Swapping residues in an antibody Fv against a DUF695 protein

The target is a DUF695 domain-containing protein from Nocardioidaceae.

Target sequence: MTSLPPVHTQSDLLAVWRQLMEPLGFGGSSVWMLRIQPDRAVVPQVVEIAEVEGPPEPDLTESFAEVLRLLDQDDPGHAYAFLRSRPGTGTADHTDRAWAAFLYDAGRVAGVGVEVVHLATDADVVPLPLDEIGLGRTA

Starting Fv, numbered sequentially along each chain: VH: QVQLQESGPGLVKPSETLSLTCAVSGYLISFLRFVGWIRQPPGKGLEWIGSIFEDGSTKYNPSLKSRVTISVDTSKNQFSLKLSSVTAADTAVYYCAGAKPPMHALLNWGQGTLVTVSS VL: QSVLTQPPSVSAAPGQKVTISCSGSSSTMGNDYVSWYQQLPGTAPKLLIYDAKIRPSGIPDRFSGSKSGTSATLGITGLQTGDEADYYCGTLDSSDLYVFGGGTKLEIK

In silico complex, binder last:
Amino acid sequence: MTSLPPVHTQSDLLAVWRQLMEPLGFGGSSVWMLRIQPDRAVVPQVVEIAEVEGPPEPDLTESFAEVLRLLDQDDPGHAYAFLRSRPGTGTADHTDRAWAAFLYDAGRVAGVGVEVVHLATDADVVPLPLDEIGLGRTA
Amino acid sequence: QVQLQESGPGLVKPSETLSLTCAVSGYLISFLRFVGWIRQPPGKGLEWIGSIFEDGSTKYNPSLKSRVTISVDTSKNQFSLKLSSVTAADTAVYYCAGAKPPMHALLNWGQGTLVTVSS
Amino acid sequence: QSVLTQPPSVSAAPGQKVTISCSGSSSTMGNDYVSWYQQLPGTAPKLLIYDAKIRPSGIPDRFSGSKSGTSATLGITGLQTGDEADYYCGTLDSSDLYVFGGGTKLEIK
């Protein structure tokens, strides 16, 4: 294999994240970023934001959105895929959902496409879709 | 499944260059933190030869540095070792290995290939 | 020459436990990148423990790691005859040079 398969579906993206993150077993918490070209090829670079143990600070959304805008200016039409990794075998918790919500929100503010966010724990790699992270309160 | 496989001649004459290639499958080499070569003379311990990092920088064992070149070919998903001016002391099993994020440890190893330096 | 020091051998009976030490310096052990490798006879090394104490999935929990200062320890409990192997510590030092310990032969008697 000399390249990753293109990412057309959430299932494709999950397979990419499993390939990158397995074997599981984490000593700390990170957020990972991949970029996907307009033709759906995965850019062969992964970026790690390490040491993100607690939930995101409320005022980081604009700062992170500005980073995404700058990336989009350099390579227009890319989509952004994020994964949170952390220790423990439990299902998504408040902090996991807070990170996913933050990443979706930063993408919205930046005007870039954010793929389904994923979570890697010591037990599994799972999606955290926007409609499952608690943003559907009141209409 | 990530797999690494060494290939190259098993017999090399003294004073010549030992040349090995490691083919990586199941994972893109550009996602590894670093890849490198380790050798083990018969009955002895592991000796790190050198590594090449994702940014293209190389680090070599100081005792071998003047004779070692490690390079990557991302289009073939391969990396290589050249060790020049070999002697019988370079007879060893040669392993390729890689460090996969988030680790700084050598998670993925080839099966090893014996290289004998003999006339 | 290795700058990580391990005992050359240890031995114990099946079902018992052993520890294997790995001693370094501030340049080799100043971070927590120390790892442990098992090498069964005739095979490539296999990663057991990374970042001093983390087991990748698939490694049994009877293998454990710890580090204090410039010394790291691999613990193996419930020893089985299949654990008879050479064990190496290794680390990425402060200059991004990789360093292995001299290895420890574990004999099961």

All structures and binding effects here are computed rather than measured, and may be mistaken.

Assuming the binder acquires heavy R33I, the complex is predicted to be less stable. In the starting design, our first template, this CDR-H1 arginine forms a salt bridge with target E48. Isoleucine only grazes target W32 and E48, and although heavy H104 picks up a hydrogen bond to E48, CDR-H1 loses contacts with target Q19 and L4. Losing the charge pair is the likely cost.

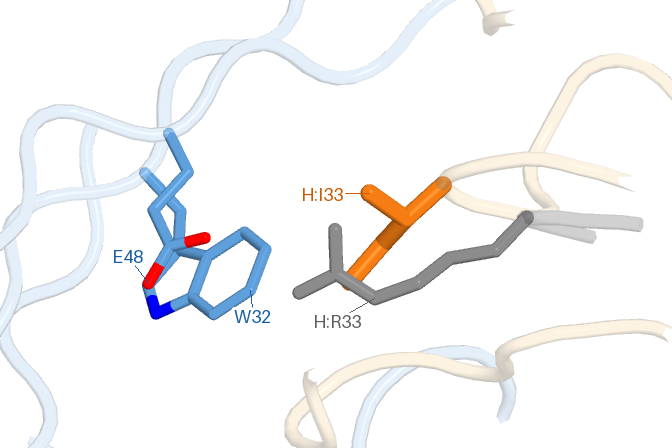
Heavy R33I beside target W32 and E48, with the old side chain gray, the new one orange and target residues blue. Dashes in these pictures mark polar contacts in a single prediction; the description keeps to bonds found in a majority of the models.

Applied to the template, heavy K100G is predicted to be detrimental to binding. The CDR-H3 lysine hydrogen-bonds to the backbone of target L20 and E22 and rests against L20, while glycine makes no lasting contact. A backbone bond between light S57 and target L24 also goes. Lysine probably suits this spot because the end of a helix offers free carbonyls to a long, positively charged donor.

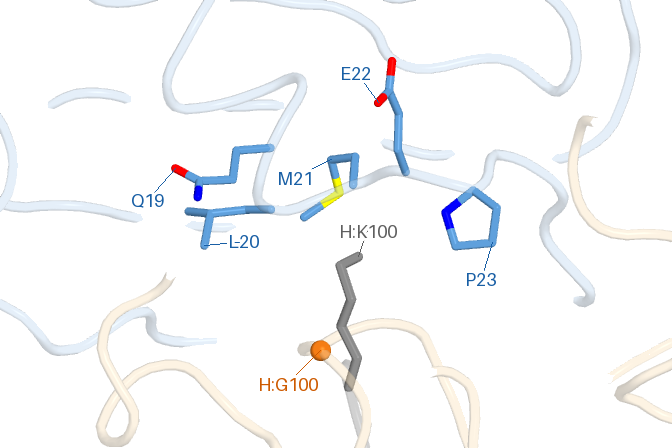
Heavy K100G with target Q19 through P23.

Per the model, binding after heavy S30F moves sharply downward. The CDR-H1 serine hydrogen-bonds to the backbone of target P44. Phenylalanine has no hydroxyl and may be too bulky so close to that loop, but the variant cannot be placed reliably on the target, so its contacts are unknown.

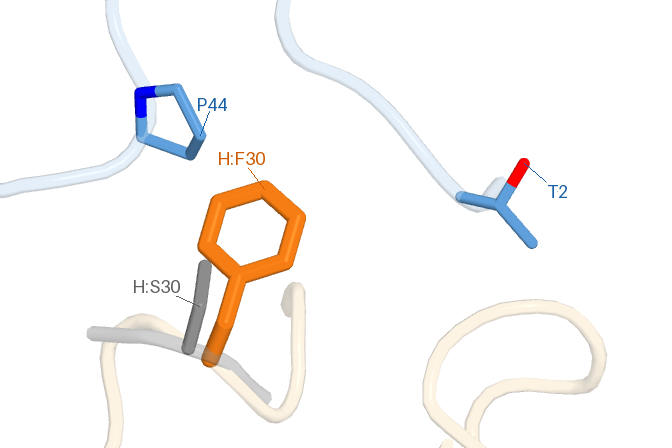
Heavy S30F with target T2 and P44.

The binder with heavy Y27K should bind far less avidly than the template. The CDR-H1 tyrosine lies against Q19 and L20 on a target helix. No trustworthy arrangement emerges for the lysine variant, though a flexible, charged chain is plausibly a poor substitute for a broad ring on that surface.

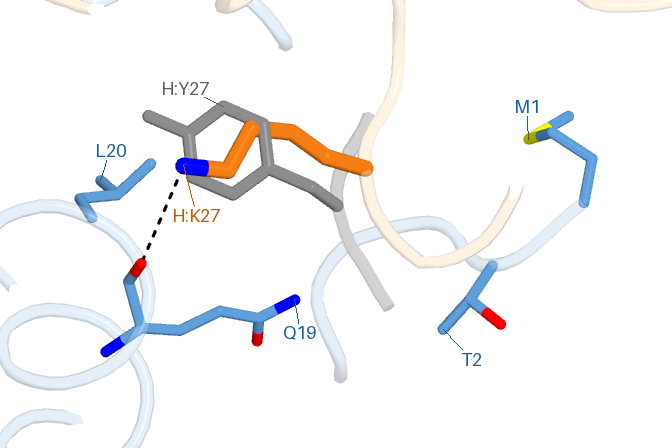
Heavy Y27K with target M1, T2, Q19 and L20.

Together, heavy R33H and light S57L reduce predicted affinity. Histidine makes a hydrogen bond to target E48 in place of the salt bridge. In CDR-L2, serine touches target L24 and hydrogen-bonds to its backbone, whereas leucine keeps no steady hold. CDR-H1 also shifts from target Q19 and L20 toward M1. Both swaps give something up, so this variant cannot apportion the loss.

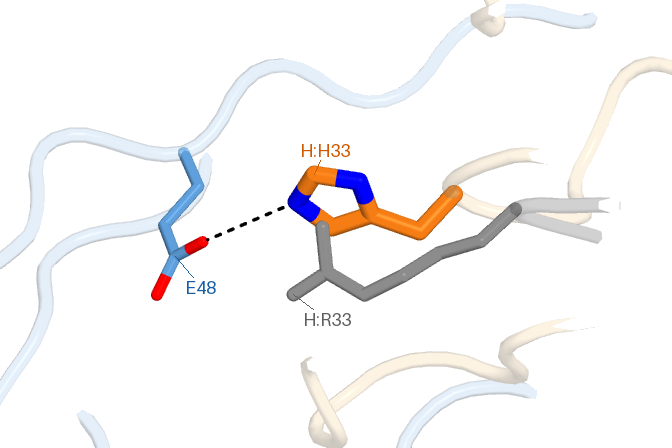
Heavy R33H with target E48.

For mutant heavy P102L, modelled binding is greatly diminished. This CDR-H3 proline sits against target F26 and W32, and proline rings often pair well with aromatic faces. Leucine's branched shape may fit badly or alter the loop, but the modelled complex is too uncertain to tell.

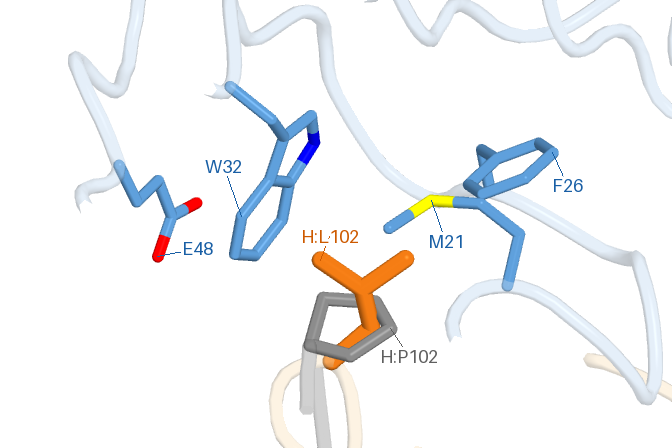
Heavy P102L with target M21, F26, W32 and E48.

If the binder acquires heavy R33H alone, the complex is expected to be much less stable. There is no dependable structure to inspect, but histidine is shorter than arginine and mostly neutral, so like isoleucine it probably cannot replace the salt bridge to target E48. The contacts do not explain why the drop is milder with light S57L alongside. The starting design remains the template.

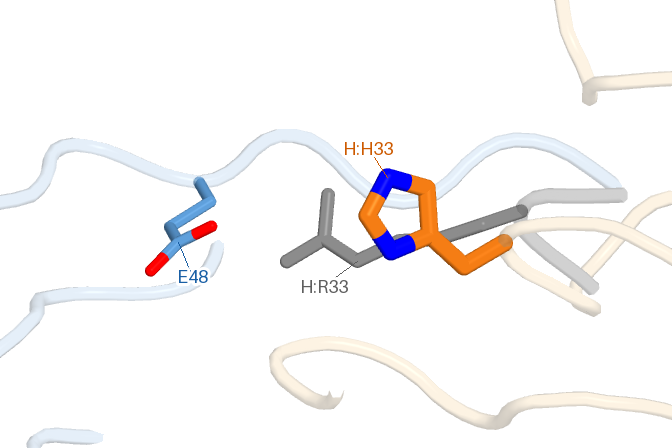
Heavy R33H shown next to target E48.

Applied together, heavy P101A and light R55K are predicted to be strongly beneficial for binding. Alanine keeps proline's contact with target W32. In CDR-L2, the arginine only skims target L24 and G25, and the lysine only L24.

More happens nearby. Heavy P102 trades target F26 for M21, heavy M103 reaches target P23, heavy K100 moves a hydrogen bond from the backbone of target L20 to that of Q19, and light I54 leaves target G27. Removing one of two consecutive prolines may let CDR-H3 settle differently, but neither swap is tested alone, so neither can take the credit. Both enter the template.

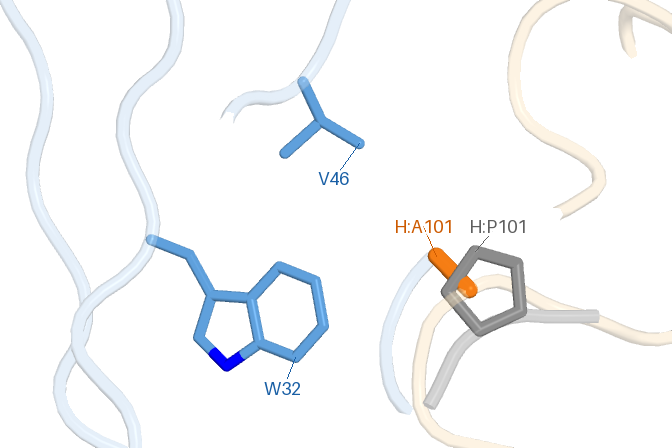
Heavy P101A with target W32 and V46.

According to the model, heavy P102H moves binding upward from the new template. Histidine keeps proline's contacts with target M21 and W32, recovers F26, and adds hydrogen bonds to the backbone of target M21 and P23. A flat ring with polar nitrogens seems to serve both the aromatic side chains and the exposed backbone. Leucine offers neither feature, which may explain its result, although it was tried on the earlier template. The histidine is carried forward.

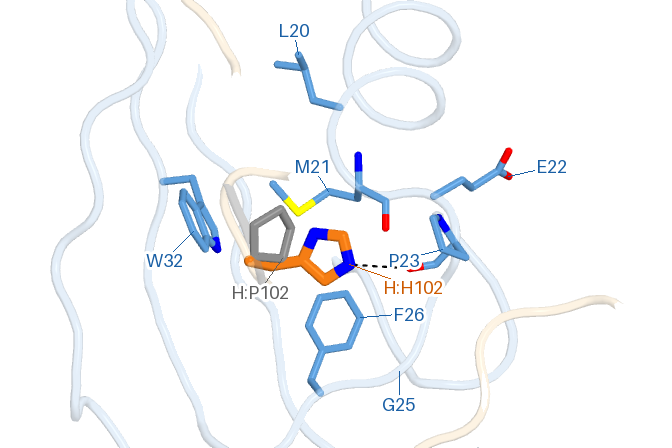
Heavy P102H among target residues including M21, P23, F26 and W32.

The binder with heavy L107I and light Y50F should bind about as avidly as the template. In CDR-H3, isoleucine leans on target P23 just as leucine does. The light framework tyrosine hydrogen-bonds to the backbone of target G25, which phenylalanine merely brushes. Either that bond is worth little or the swaps offset each other. Neither is kept.

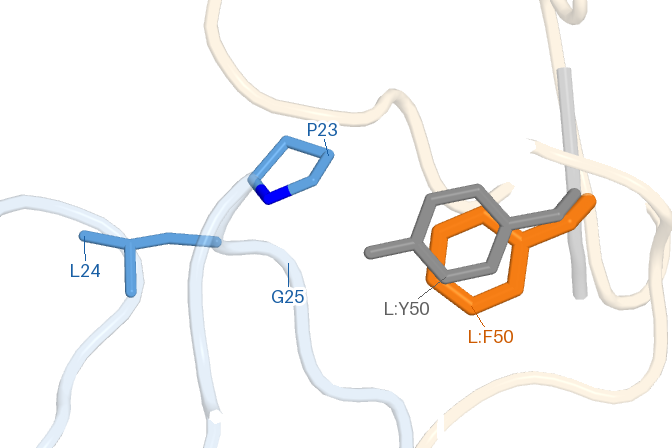
Light Y50F with target P23, L24 and G25.

The light I54F swap is roughly neutral for computed affinity. In the current template, this CDR-L2 isoleucine covers target G25, F26 and G27, while phenylalanine covers only G25 and F26. This glycine-rich loop presumably offers no pocket to reward a larger ring, and the template keeps isoleucine.

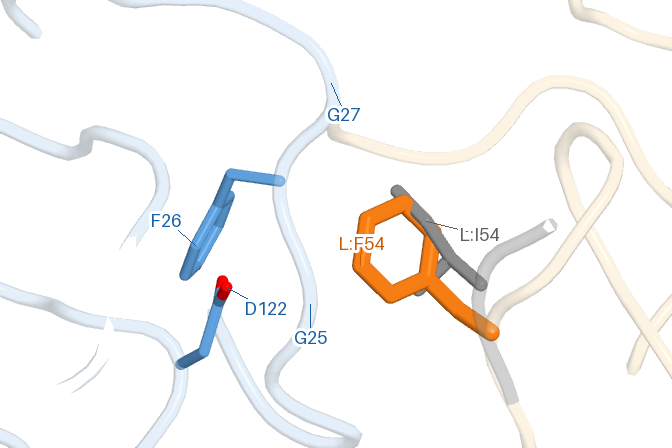
Light I54F with target G25, F26, G27 and D122.

For the mutant with heavy K100L and light P56H, predicted binding is diminished. Leucine touches target P23 but gives up lysine's hydrogen bonds to the backbone of target Q19 and E22. In CDR-L2, histidine keeps proline's contact with target P23. Elsewhere, new contacts form with target L4, L20 and G25, while CDR-H1 lets go of target Q19 and heavy A101 of target W32. Given the glycine result, the missing lysine is the likelier cause, though the light swap may contribute. Both are dropped.

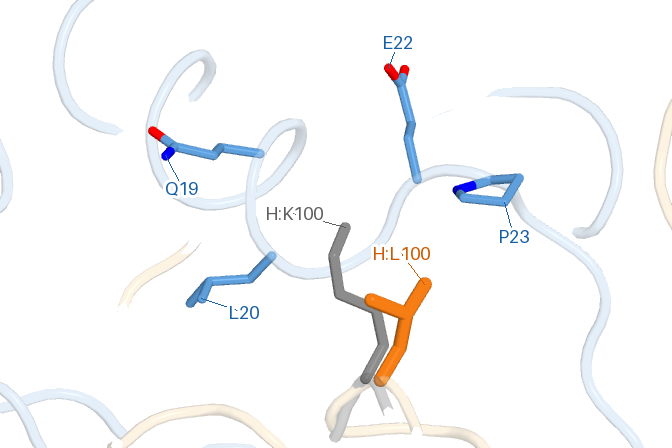
Heavy K100L with target Q19, L20, E22 and P23.

Assuming the binder acquires heavy E54N, the complex is predicted to be more stable. The CDR-H2 glutamate hardly reaches target V46, and asparagine has no persistent contact. Heavy S30 now rests against target P44 instead of hydrogen-bonding to it, light Y50 gains packing against target G25, and heavy Y27 loses target L20. These shifts do not clearly explain the gain. One possibility is that removing a negative charge eases repulsion from the target strand carrying E48. The swap joins the template.

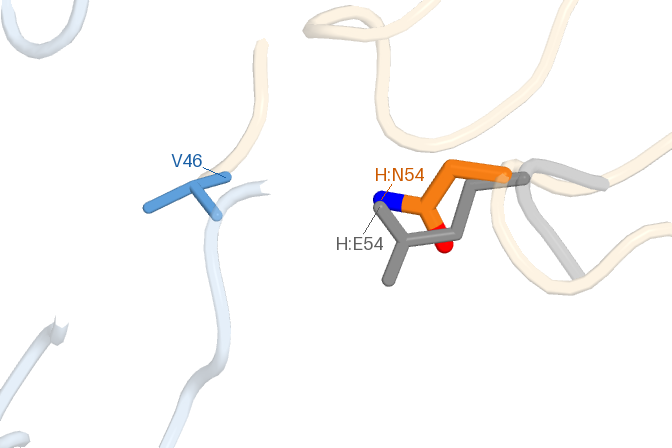
Heavy E54N with target V46.

Applied to this template, heavy G26S is predicted to be about neutral for binding. The CDR-H1 glycine hydrogen-bonds through its backbone to target Q19, while serine makes only glancing contact with target M1 and Q19. That bond appears to matter little here, and the template is unchanged.

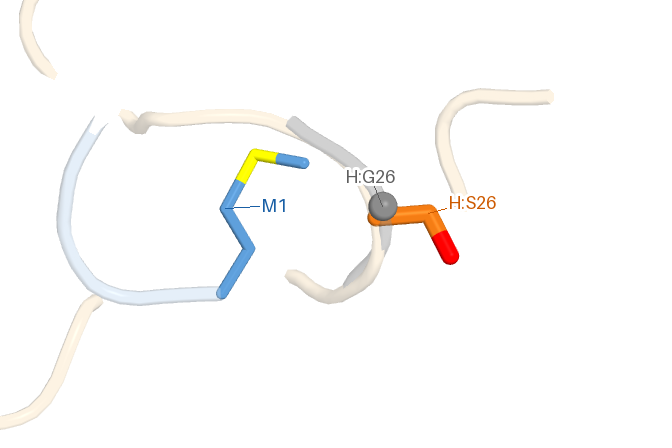
Heavy G26S with target M1.

The best design overall carries heavy E54N, P101A and P102H plus light R55K. It is predicted to bind far better than the start, and its interface is modelled with confidence.

Final sequence: VH: QVQLQESGPGLVKPSETLSLTCAVSGYLISFLRFVGWIRQPPGKGLEWIGSIFNDGSTKYNPSLKSRVTISVDTSKNQFSLKLSSVTAADTAVYYCAGAKAHMHALLNWGQGTLVTVSS VL: QSVLTQPPSVSAAPGQKVTISCSGSSSTMGNDYVSWYQQLPGTAPKLLIYDAKIKPSGIPDRFSGSKSGTSATLGITGLQTGDEADYYCGTLDSSDLYVFGGGTKLEIK

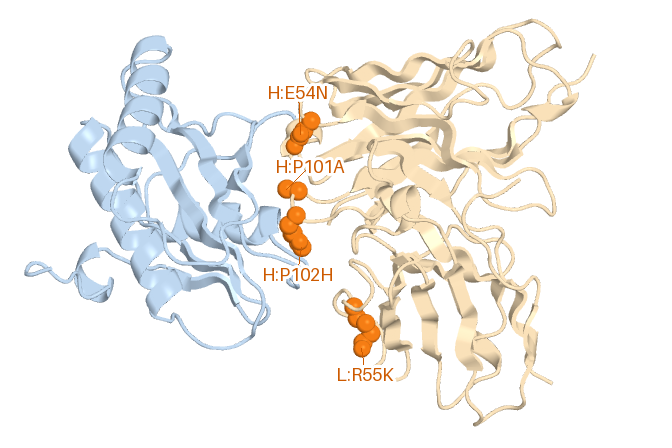
The whole final complex, with the target pale blue, the binder pale orange and side chains that differ from the start as orange spheres.

The predictions favor a binder that grips the target backbone from Q19 to P23 with polar side chains while covering the nearby M21, F26 and W32. That means a long donor, lysine, at heavy 100 and a polar ring, histidine, at heavy 102. Alanine between them is favored in company with lysine at light 55. They also favor arginine at heavy 33 to pair with target E48, and neutral asparagine over glutamate at heavy 54.

In CDR-H1, the predictions support keeping the ring of heavy Y27 against target Q19 and the small heavy S30 beside target P44. Heavy F31 sits in a largely hydrophobic patch including target L4, L20, L34 and V46, and heavy L28 covers the target's N-terminus, though neither is varied. Heavy M103 and L107 and light P56 surround target P23, while light Y50 and I54 meet the loop at target G25 and appear to tolerate phenylalanine. The swaps to avoid are those that remove the positive side chains at heavy 33 or 100, or put a bulky ring at heavy 30, lysine at heavy 27 or leucine at heavy 102.